The target is a nuclear transport factor 2 family protein from Myxococcus.

Target sequence: MSPFAATLLATWLTAAPTDDLEAIRARVADYTEGVKSGDAARLQRAFHTEAKLLHVEPDGRLDIRPSSDFIQSAVQAPVPESEASVLQVDLHGSAAIVKVAMRTRRWSFIDYLTLLKVEGQWTIVNKAYHRAPRTNEDQRGAGP

Starting binder: MKSEEERKEEEREKLLGDMEFYYENIKQILAWMKNVIRNAKEPGKFNEYFMGELLKFLKEDVEMFKKAFKEYLEV

A model of the two together, with the target as the first chain:
């Protein structure tokens, strides 16, 4: 085995998932902090222009929104009370799935964010989510 | 061991809390509706879809407030 071949292999092994994890978390923070403050620039950094946001309505129908429509609404509706937690990051190469729990006054969300490393930059290309209404009891306590 | 008067007072406190919770939701929705109105400078810039969503949310929170109020009167 030549030292040159070993060097190339080591270079690939030092392409650090930790750097990608930090970038992914920063991009997800652009989303969560962007909705908190209604910050268009952060939200535009977070989402790819072709991204869609999808959820199932209470009647079972699929709702699909372009990210541009979502951002327009989010800028008009800041949620400064919101709390967000990254629950899971599943990273492989240039693709990742990130699970986020977010709570606002009115809603509880579980987001499944799909991220891709597009031209060296991580971006959200899809958000599939569950939205549930909150009650006063939900606000007072952490339920199971 | 709680008396019946204590149980009724606790129920009233819970229902007052529920009314305040939905009041605060309503207040937030009204603020967002104002943002939509103020940011619409021309007819094509009005966020019709989002205003429709806000009206649905408002209706739901008003109904929940009314439910809590009705229950409070019945304690």
């Amino acid at each position: 085995m030549s030292p040159f071949a070993a060097t190339l292999l080591a270079t690939w092994l030092t392409a650090a998932p930790t750097d990608d994890l930090e970038a992914i978390r920063a991009r997800v923070a652009d989303y969560t902090e962007g909705v908190k403050s209604g910050d268009a620039a952060r939200l535009q950094r977070a989402f790819h222009t072709e991204a869609k946001l999808l959820h199932v309505e209470p009647d079972g129908r699929l709702d699909i929104r372009p990210s541009s429509d979502f951002i327009q609404s989010a800028v008009q509706a800041p949620v400064p009370e919101s709390e967000a937690s990254v629950l899971q990051v599943d990273l492989h190469g240039s693709a990742a799935i990130v699970k986020v729990a977010m709570r606002t006054r009115r809603w509880s969300f579980i987001d499944y964010l799909t991220l891709l490393k597009v031209e060296g930059q991580w971006t959200i290309v899809n958000k599939a989510y569950h939205r549930a209404p909150r009650t006063n009891e939900d606000q007072r306590g952490a339920g199971p | 061991m709680k008396s019946e008067e204590e149980r009724k007072e606790e129920e009233r406190e819970k229902l007052l809390g529920d009314m305040e919770f939905y009041y605060e939701n309503i207040k937030q929705i009204l603020a967002w509706m104002k943002n939509v109105i103020r940011n619409a400078k021309e007819p094509g810039k009005f966020n019709e879809y989002f205003m429709g969503e806000l009206l649905k949310f408002l209706k739901e929170d008003v109904e929940m407030f009314k439910k809590a109020f009705k229950e409070y009167l019945e304690v």

All structures and effects on binding described here were predicted from modelled interfaces, not measured.

## Trial 1: W32 and F50

The binder received W32->V/F50->V. W32, in helix 1, had rested on target A77 and V79 and hydrogen-bonded to the P78 backbone, while F50, in helix 2, lay against target S73 and A77. The variant ranked far worse than the starting design, the initial baseline, and could not be placed reliably. Two valines were probably too small to cover this patch.

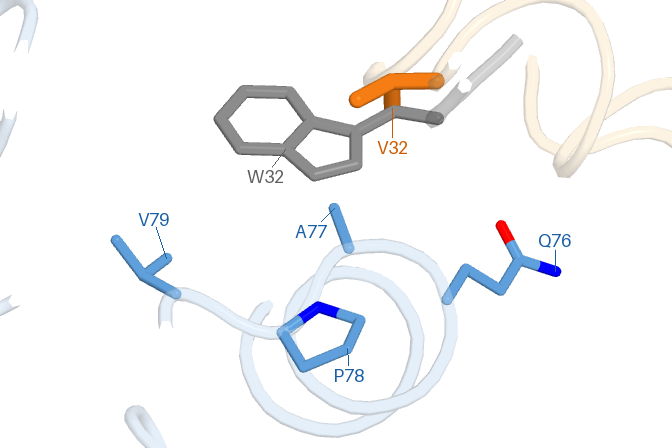
W32->V near target A77, P78 and V79, with the old side chain gray, the new one orange and target residues blue. Here and below, any dashes link polar atoms that lie close in one sampled model; the discussion ignores those that don't recur across predictions.

## Trial 2: F21 and N47

F21->P/N47->S replaced a helix 1 ring lying across target R134, T135, N136 and Q139, and a loop residue that touched target Q72 and hydrogen-bonded to S73 and Q76. It scored below the baseline. P21 reached only Q139 and S47 had no lasting contact, losses that new contacts from binder Y22 and F46 apparently did not offset. Proline may also have distorted the helix.

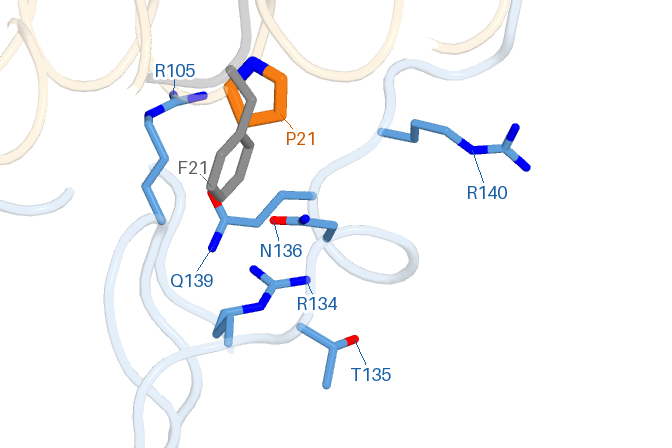
F21->P beside target R134, T135, N136 and Q139.

## Trial 3: F21, I29 and F50

F21->D/I29->M/F50->Y changed both phenylalanines already tested and a helix 1 residue that grazed target R106. These edits were predicted to impair binding severely, and no dependable pose emerged. Adding a charge and a hydroxyl at two nonpolar contacts may have been costly.

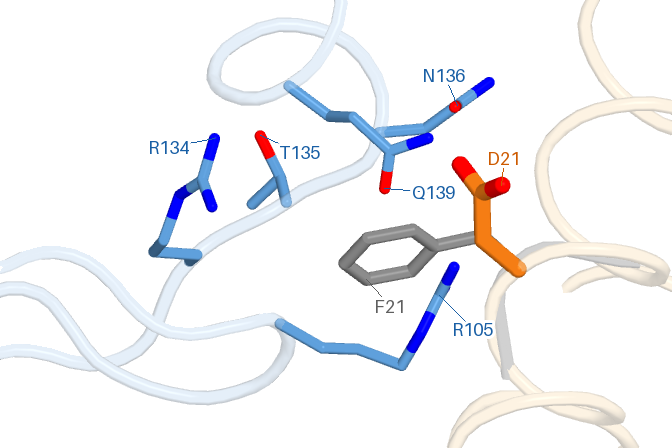
F21->D, overlaid on the earlier pose, near target R134, T135, N136 and Q139.

## Trial 4: W32, F57 and E60

In W32->R/F57->W/E60->R, the edit over target A77 and V79 joined two in helix 2, where F57 had leaned on target R106 and W107 and E60 had paired with R106. The design ranked much worse, with its placement uncertain. Losing the W32 ring and turning a salt bridge into likely repulsion were both plausible causes.

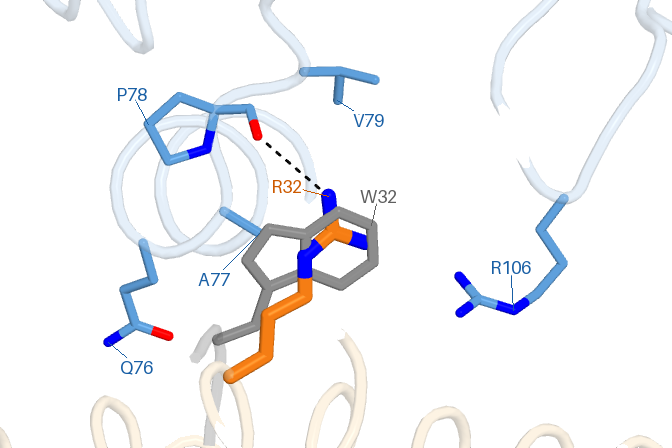
W32->R with target A77, P78, V79 and R106.

## Trial 5: Y49 and F50

Y49->E/F50->E put acids in place of neighboring rings that had touched target R65 and target S73 and A77, respectively. The result fell far below the baseline and gave no trustworthy pose. A carboxylate probably suited the small, uncharged surface opposite position 50 poorly.

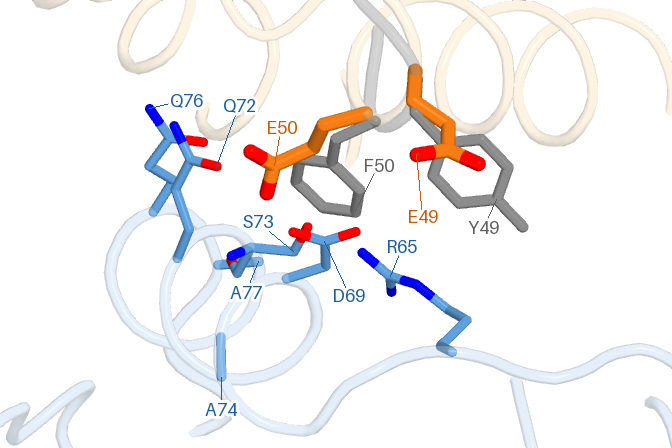
Y49->E/F50->E, superposed on the earlier pose, near target R65, S73 and A77.

## Trial 6: Q28, I29 and K45

Before Q28->L/I29->A/K45->E, binder Q28 had hydrogen-bonded to target E81, while I29 and the loop residue K45 only brushed target R106 and Q72. The variant ranked far worse. The E45 backbone bonded to Q72, but L28 and A29 made no stable contact, and binder W32 lost its bond to target P78. Leucine's inability to bond to E81 may have loosened this stretch of helix 1.

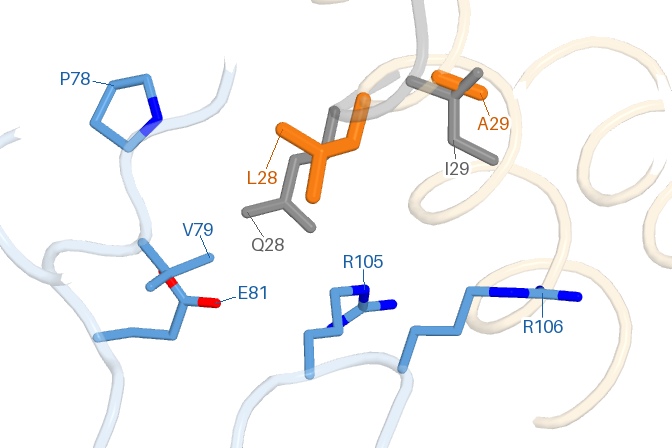
Q28->L/I29->A near target P78, E81 and R106.

## Trial 7: E24, F50 and E60

E24->I/F50->I/E60->H altered the binder's contacts with target R105, the S73 and A77 patch, and R106. It scored far below the baseline, and the pose was unresolved. Removing two acids beside arginines could have hurt, as could a poor fit of β-branched isoleucine at 50.

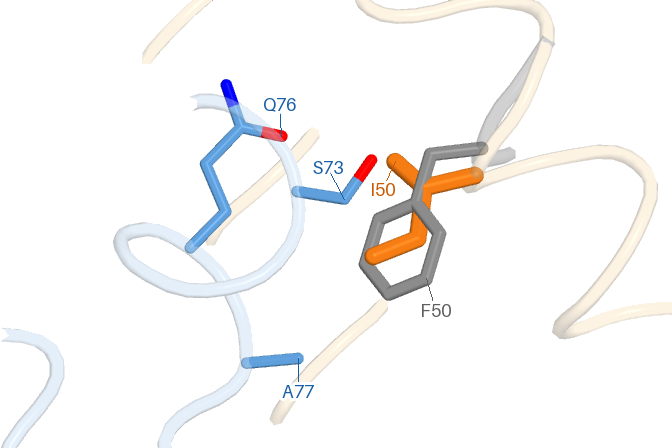
F50->I facing target S73, Q76 and A77.

## Trial 8: F21 and D61

F21->A/D61->S shortened the residue spanning target R134 to Q139 and a helix 2 acid salt-bridged to target R106. A large loss of binding was predicted, with no reliable placement. The likely reason was that packing and charge pairing were removed together.

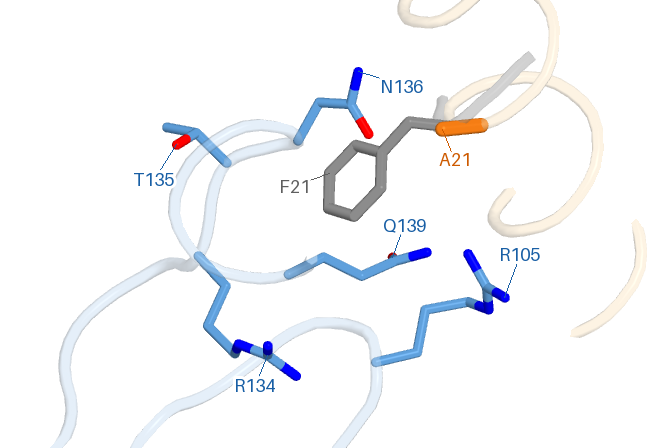
F21->A, overlaid on the earlier pose, beside target R134, T135, N136 and Q139.

## Trial 9: F50 and F57

F50->L/F57->D exchanged the helix 2 rings that had rested on target S73 and A77 and on target R106 and W107. The pair ranked better and became the baseline. L50 kept both contacts and added Q76, while D57 gave up W107 but formed a salt bridge with R106. Either a closer fit by leucine or the new charge pair could have explained the gain.

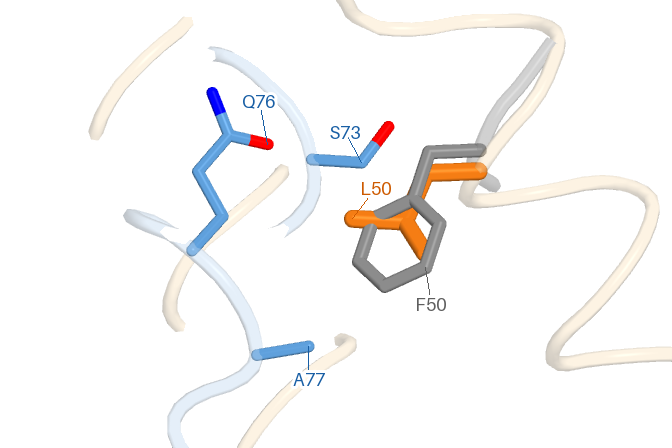
F50->L against target S73, Q76 and A77.

## Trial 10: E4, N39 and P43

Of the binder residues changed by E4->I/N39->G/P43->G, only N39, late in helix 1, had been touching the target, at Q76. The edits were predicted to improve binding, and all were carried forward. G39 barely reached Q76, and I4 and G43 stayed clear. However, the binder's K45 backbone bonded to target Q72, and N47 regained contacts with Q72 and Q76 lost in trial 9. The glycines may have let the loop settle against the target's helix.

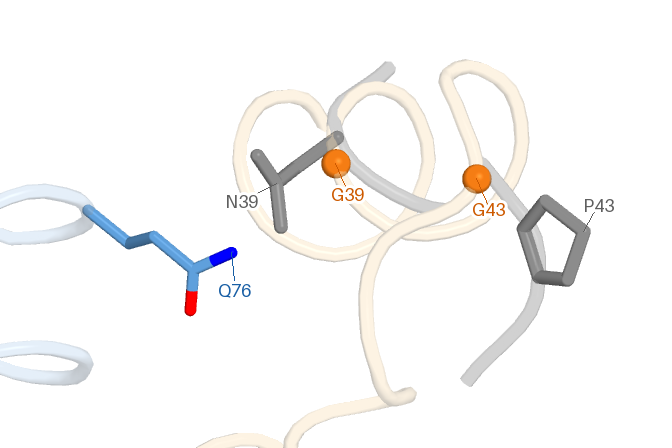
N39->G/P43->G with target Q76.

## Trial 11: F21 and N35

F21->H/N35->Q changed the ring over target R134 to Q139 and a helix 1 residue that lay on target Q76 and bonded to its backbone. This ranked worse than the new baseline. H21 made hydrogen bonds to Q139 and the R134 backbone, but Q35 scarcely met Q76. The longer amide may have missed the geometry that asparagine provided.

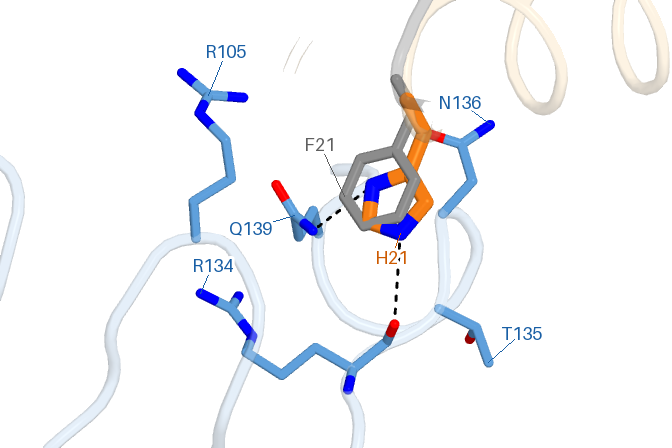
F21->H among target R134, T135, N136 and Q139.

## Trial 12: F21 and E60

F21->Y/E60->W added a hydroxyl to the same ring and replaced an acid that by now only skimmed target R106. The ranking was essentially unchanged, and the baseline stayed. Y21 kept target T135 and N136 and traded its other contacts for hydrogen bonds with R105. W60 remained peripheral, suggesting that position 60 mattered little in this design.

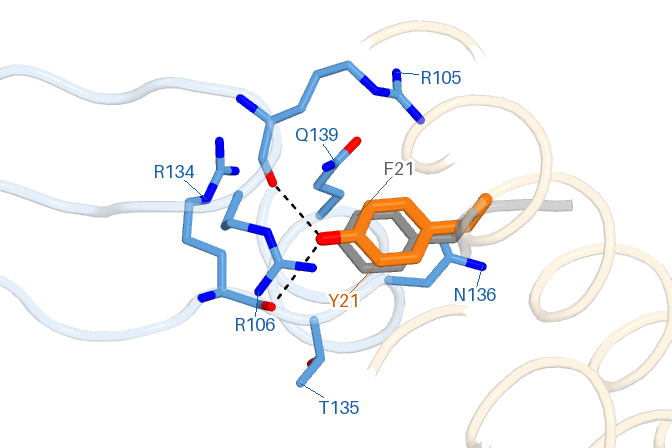
F21->Y near target R105, T135 and N136.

## Trial 13: G17, D18 and K45

G17->F/D18->E/K45->Q involved two helix 1 residues facing target N136, G17 marginally and D18 through a hydrogen bond, plus the loop residue whose backbone bonded to target Q72. The variant scored below the baseline. Q45 kept that bond and F17 lay on target N136 and R140, but E18 lost its hydrogen bond and binder Y49 left target D63. The added bulk may have shifted the binder.

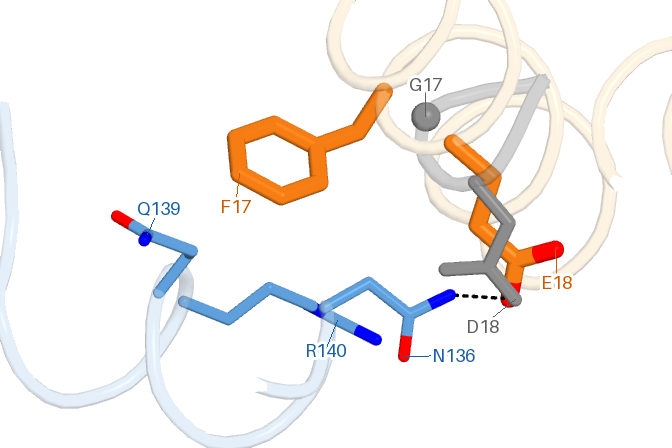
G17->F/D18->E beside target N136, Q139 and R140.

## Trial 14: F21, Q28 and W32

F21->W/Q28->E/W32->L changed helix 1 where it met target R134 to Q139, E81, and A77 to V79. It ranked far worse. W21 kept the old contacts and added target R105, but E28 placed a negative charge beside E81 and L32 held only A77. Repulsion and reduced coverage of the target's loop were the likelier causes.

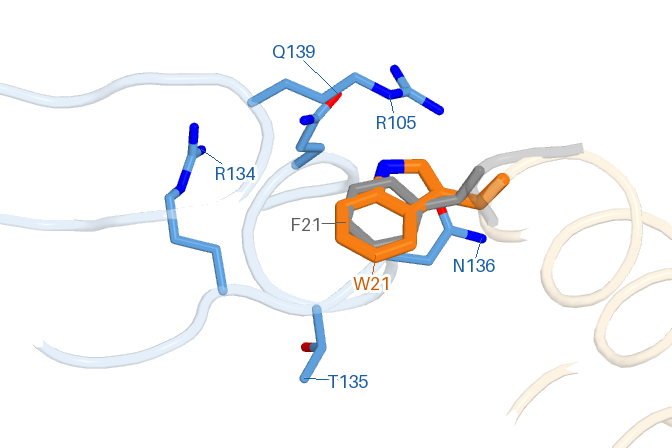
F21->W with target R105, R134, T135, N136 and Q139.

## Trial 15: I29, L50 and D61

I29->M/L50->M/D61->G altered a glancing contact with target R106, the packing on target S73 and A77, and a salt bridge to R106. The combination was predicted to impair binding sharply, and no convincing pose was found. As in trial 8, losing D61 was a suspect, though glycine could also have destabilized helix 2.

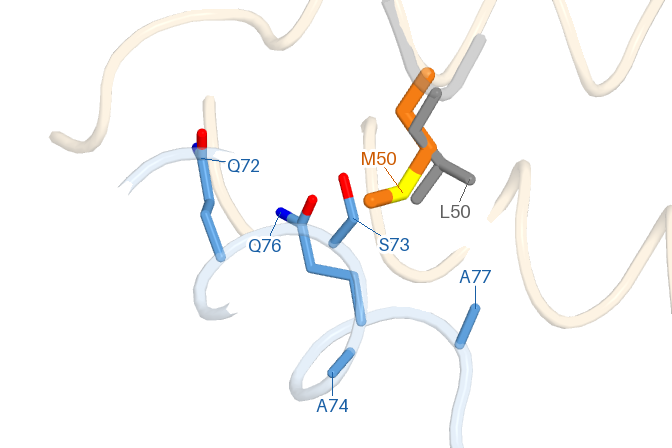
L50->M, superposed on the earlier pose, near target S73, Q76 and A77.

## Trial 16: Q28 and E53

Q28->M/E53->H replaced the hydrogen-bond partner of target E81 and a helix 2 acid that paired with target R131 while sitting near target E57. The design ranked worse. Both new side chains made only faint contact, so any relief of repulsion from E57 was apparently outweighed by the lost polar interactions.

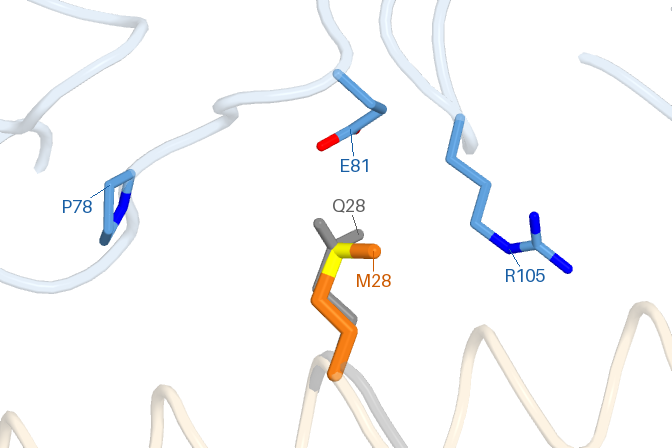
Q28->M near target P78, E81 and R105.

## Trial 17: G39 and L54

G39->N/L54->A restored asparagine at a position barely reaching target Q76 and trimmed a helix 2 residue with no regular target contact. It scored below the baseline. N39 touched Q76 again, but binder K45 and N47 lost their contacts with target Q72. That fitted a role for G39 in seating the loop, although A54 might have weakened the binder's own packing.

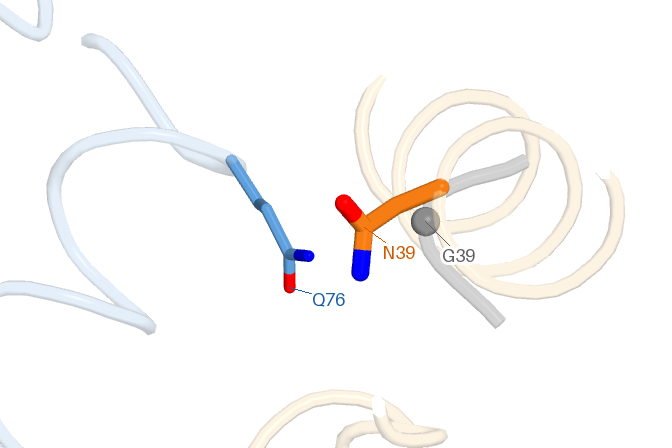
G39->N next to target Q76.

## Trial 18: E11 and E63

E11->R/E63->K reversed a charge on each binder helix, at sites without persistent target contacts. The variant ranked level with the baseline and was not kept. The new residues also stayed off the interface, which probably explained the tolerance.

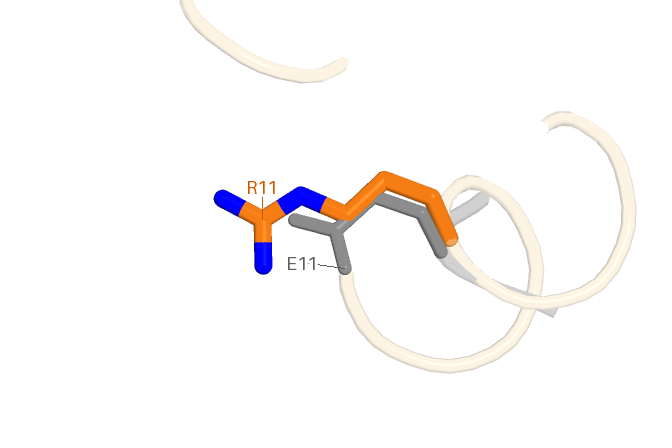
E11->R, with no target residue near enough to draw.

## Trial 19: W32 and D57

W32->Y/D57->N changed the ring covering target A77 to V79 and the acid paired with target R106. Predicted binding was about the same, so the baseline stood. Y32 lost V79 but kept A77, P78 and the backbone hydrogen bond, while N57 hydrogen-bonded to R106. Both substitutes seemed to preserve the main interactions.

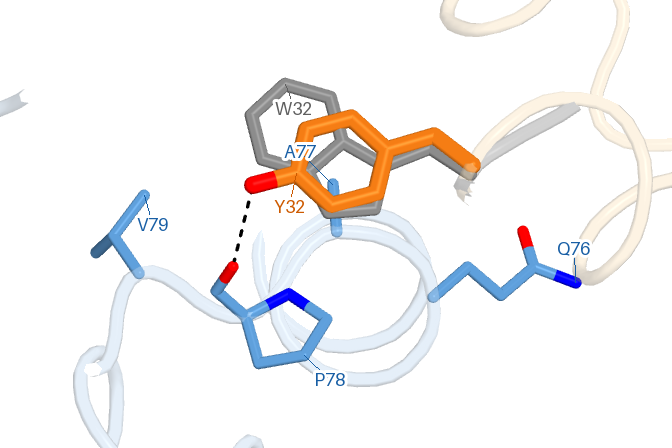
W32->Y over target A77, P78 and V79.

## The final design

The best design came from trial 10. It carried E4->I/N39->G/P43->G/F50->L/F57->D, had a confidently modelled interface and ranked far better than the start.

Final binder: MKSIEERKEEEREKLLGDMEFYYENIKQILAWMKNVIRGAKEGGKFNEYLMGELLKDLKEDVEMFKKAFKEYLEV

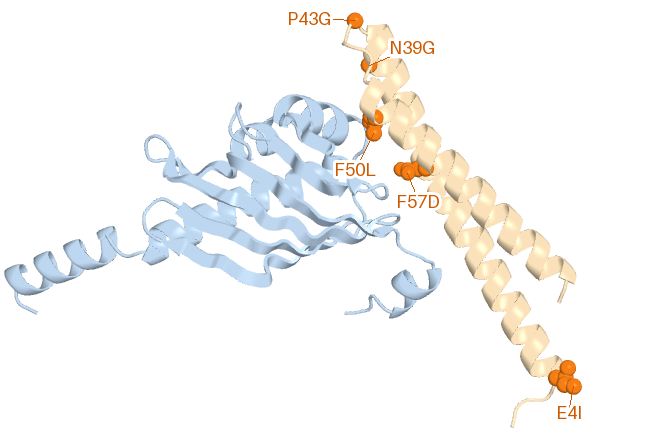
The final complex, with the target pale blue, the binder pale orange and side chains that differ from the start as orange spheres.

## What the target wants

Every trial combined edits, so preferences at single positions remained inferences. On binder helix 1, the predictions favored phenylalanine or tyrosine at 21, against target T135 and N136, and tryptophan or tyrosine at 32, packing on target A77 and bonding to the P78 backbone. They also favored keeping the hydrogen bonds from D18 to target N136, Q28 to target E81 and N35 to target Q76.

In the binder's loop, the best-ranked arrangement had glycines at 39 and 43, with N47 meeting target Q72, S73 and Q76. On helix 2, the predictions favored Y49 against target D63 and R65, leucine at 50 against target S73 and A77, and E53 opposite target R131. Target R106 was best served by aspartate or asparagine at 57 together with D61.

The changes to avoid, judging by lower-ranked designs, were small or acidic residues at 21, nonaromatic ones at 32, an acid or nonpolar side chain at 28, and loss of the acid at 61. At 50, variants with valine, isoleucine, methionine, tyrosine or glutamate all ranked far worse. Extra contacts alone did not ensure a better prediction, particularly when established hydrogen bonds were lost along the way.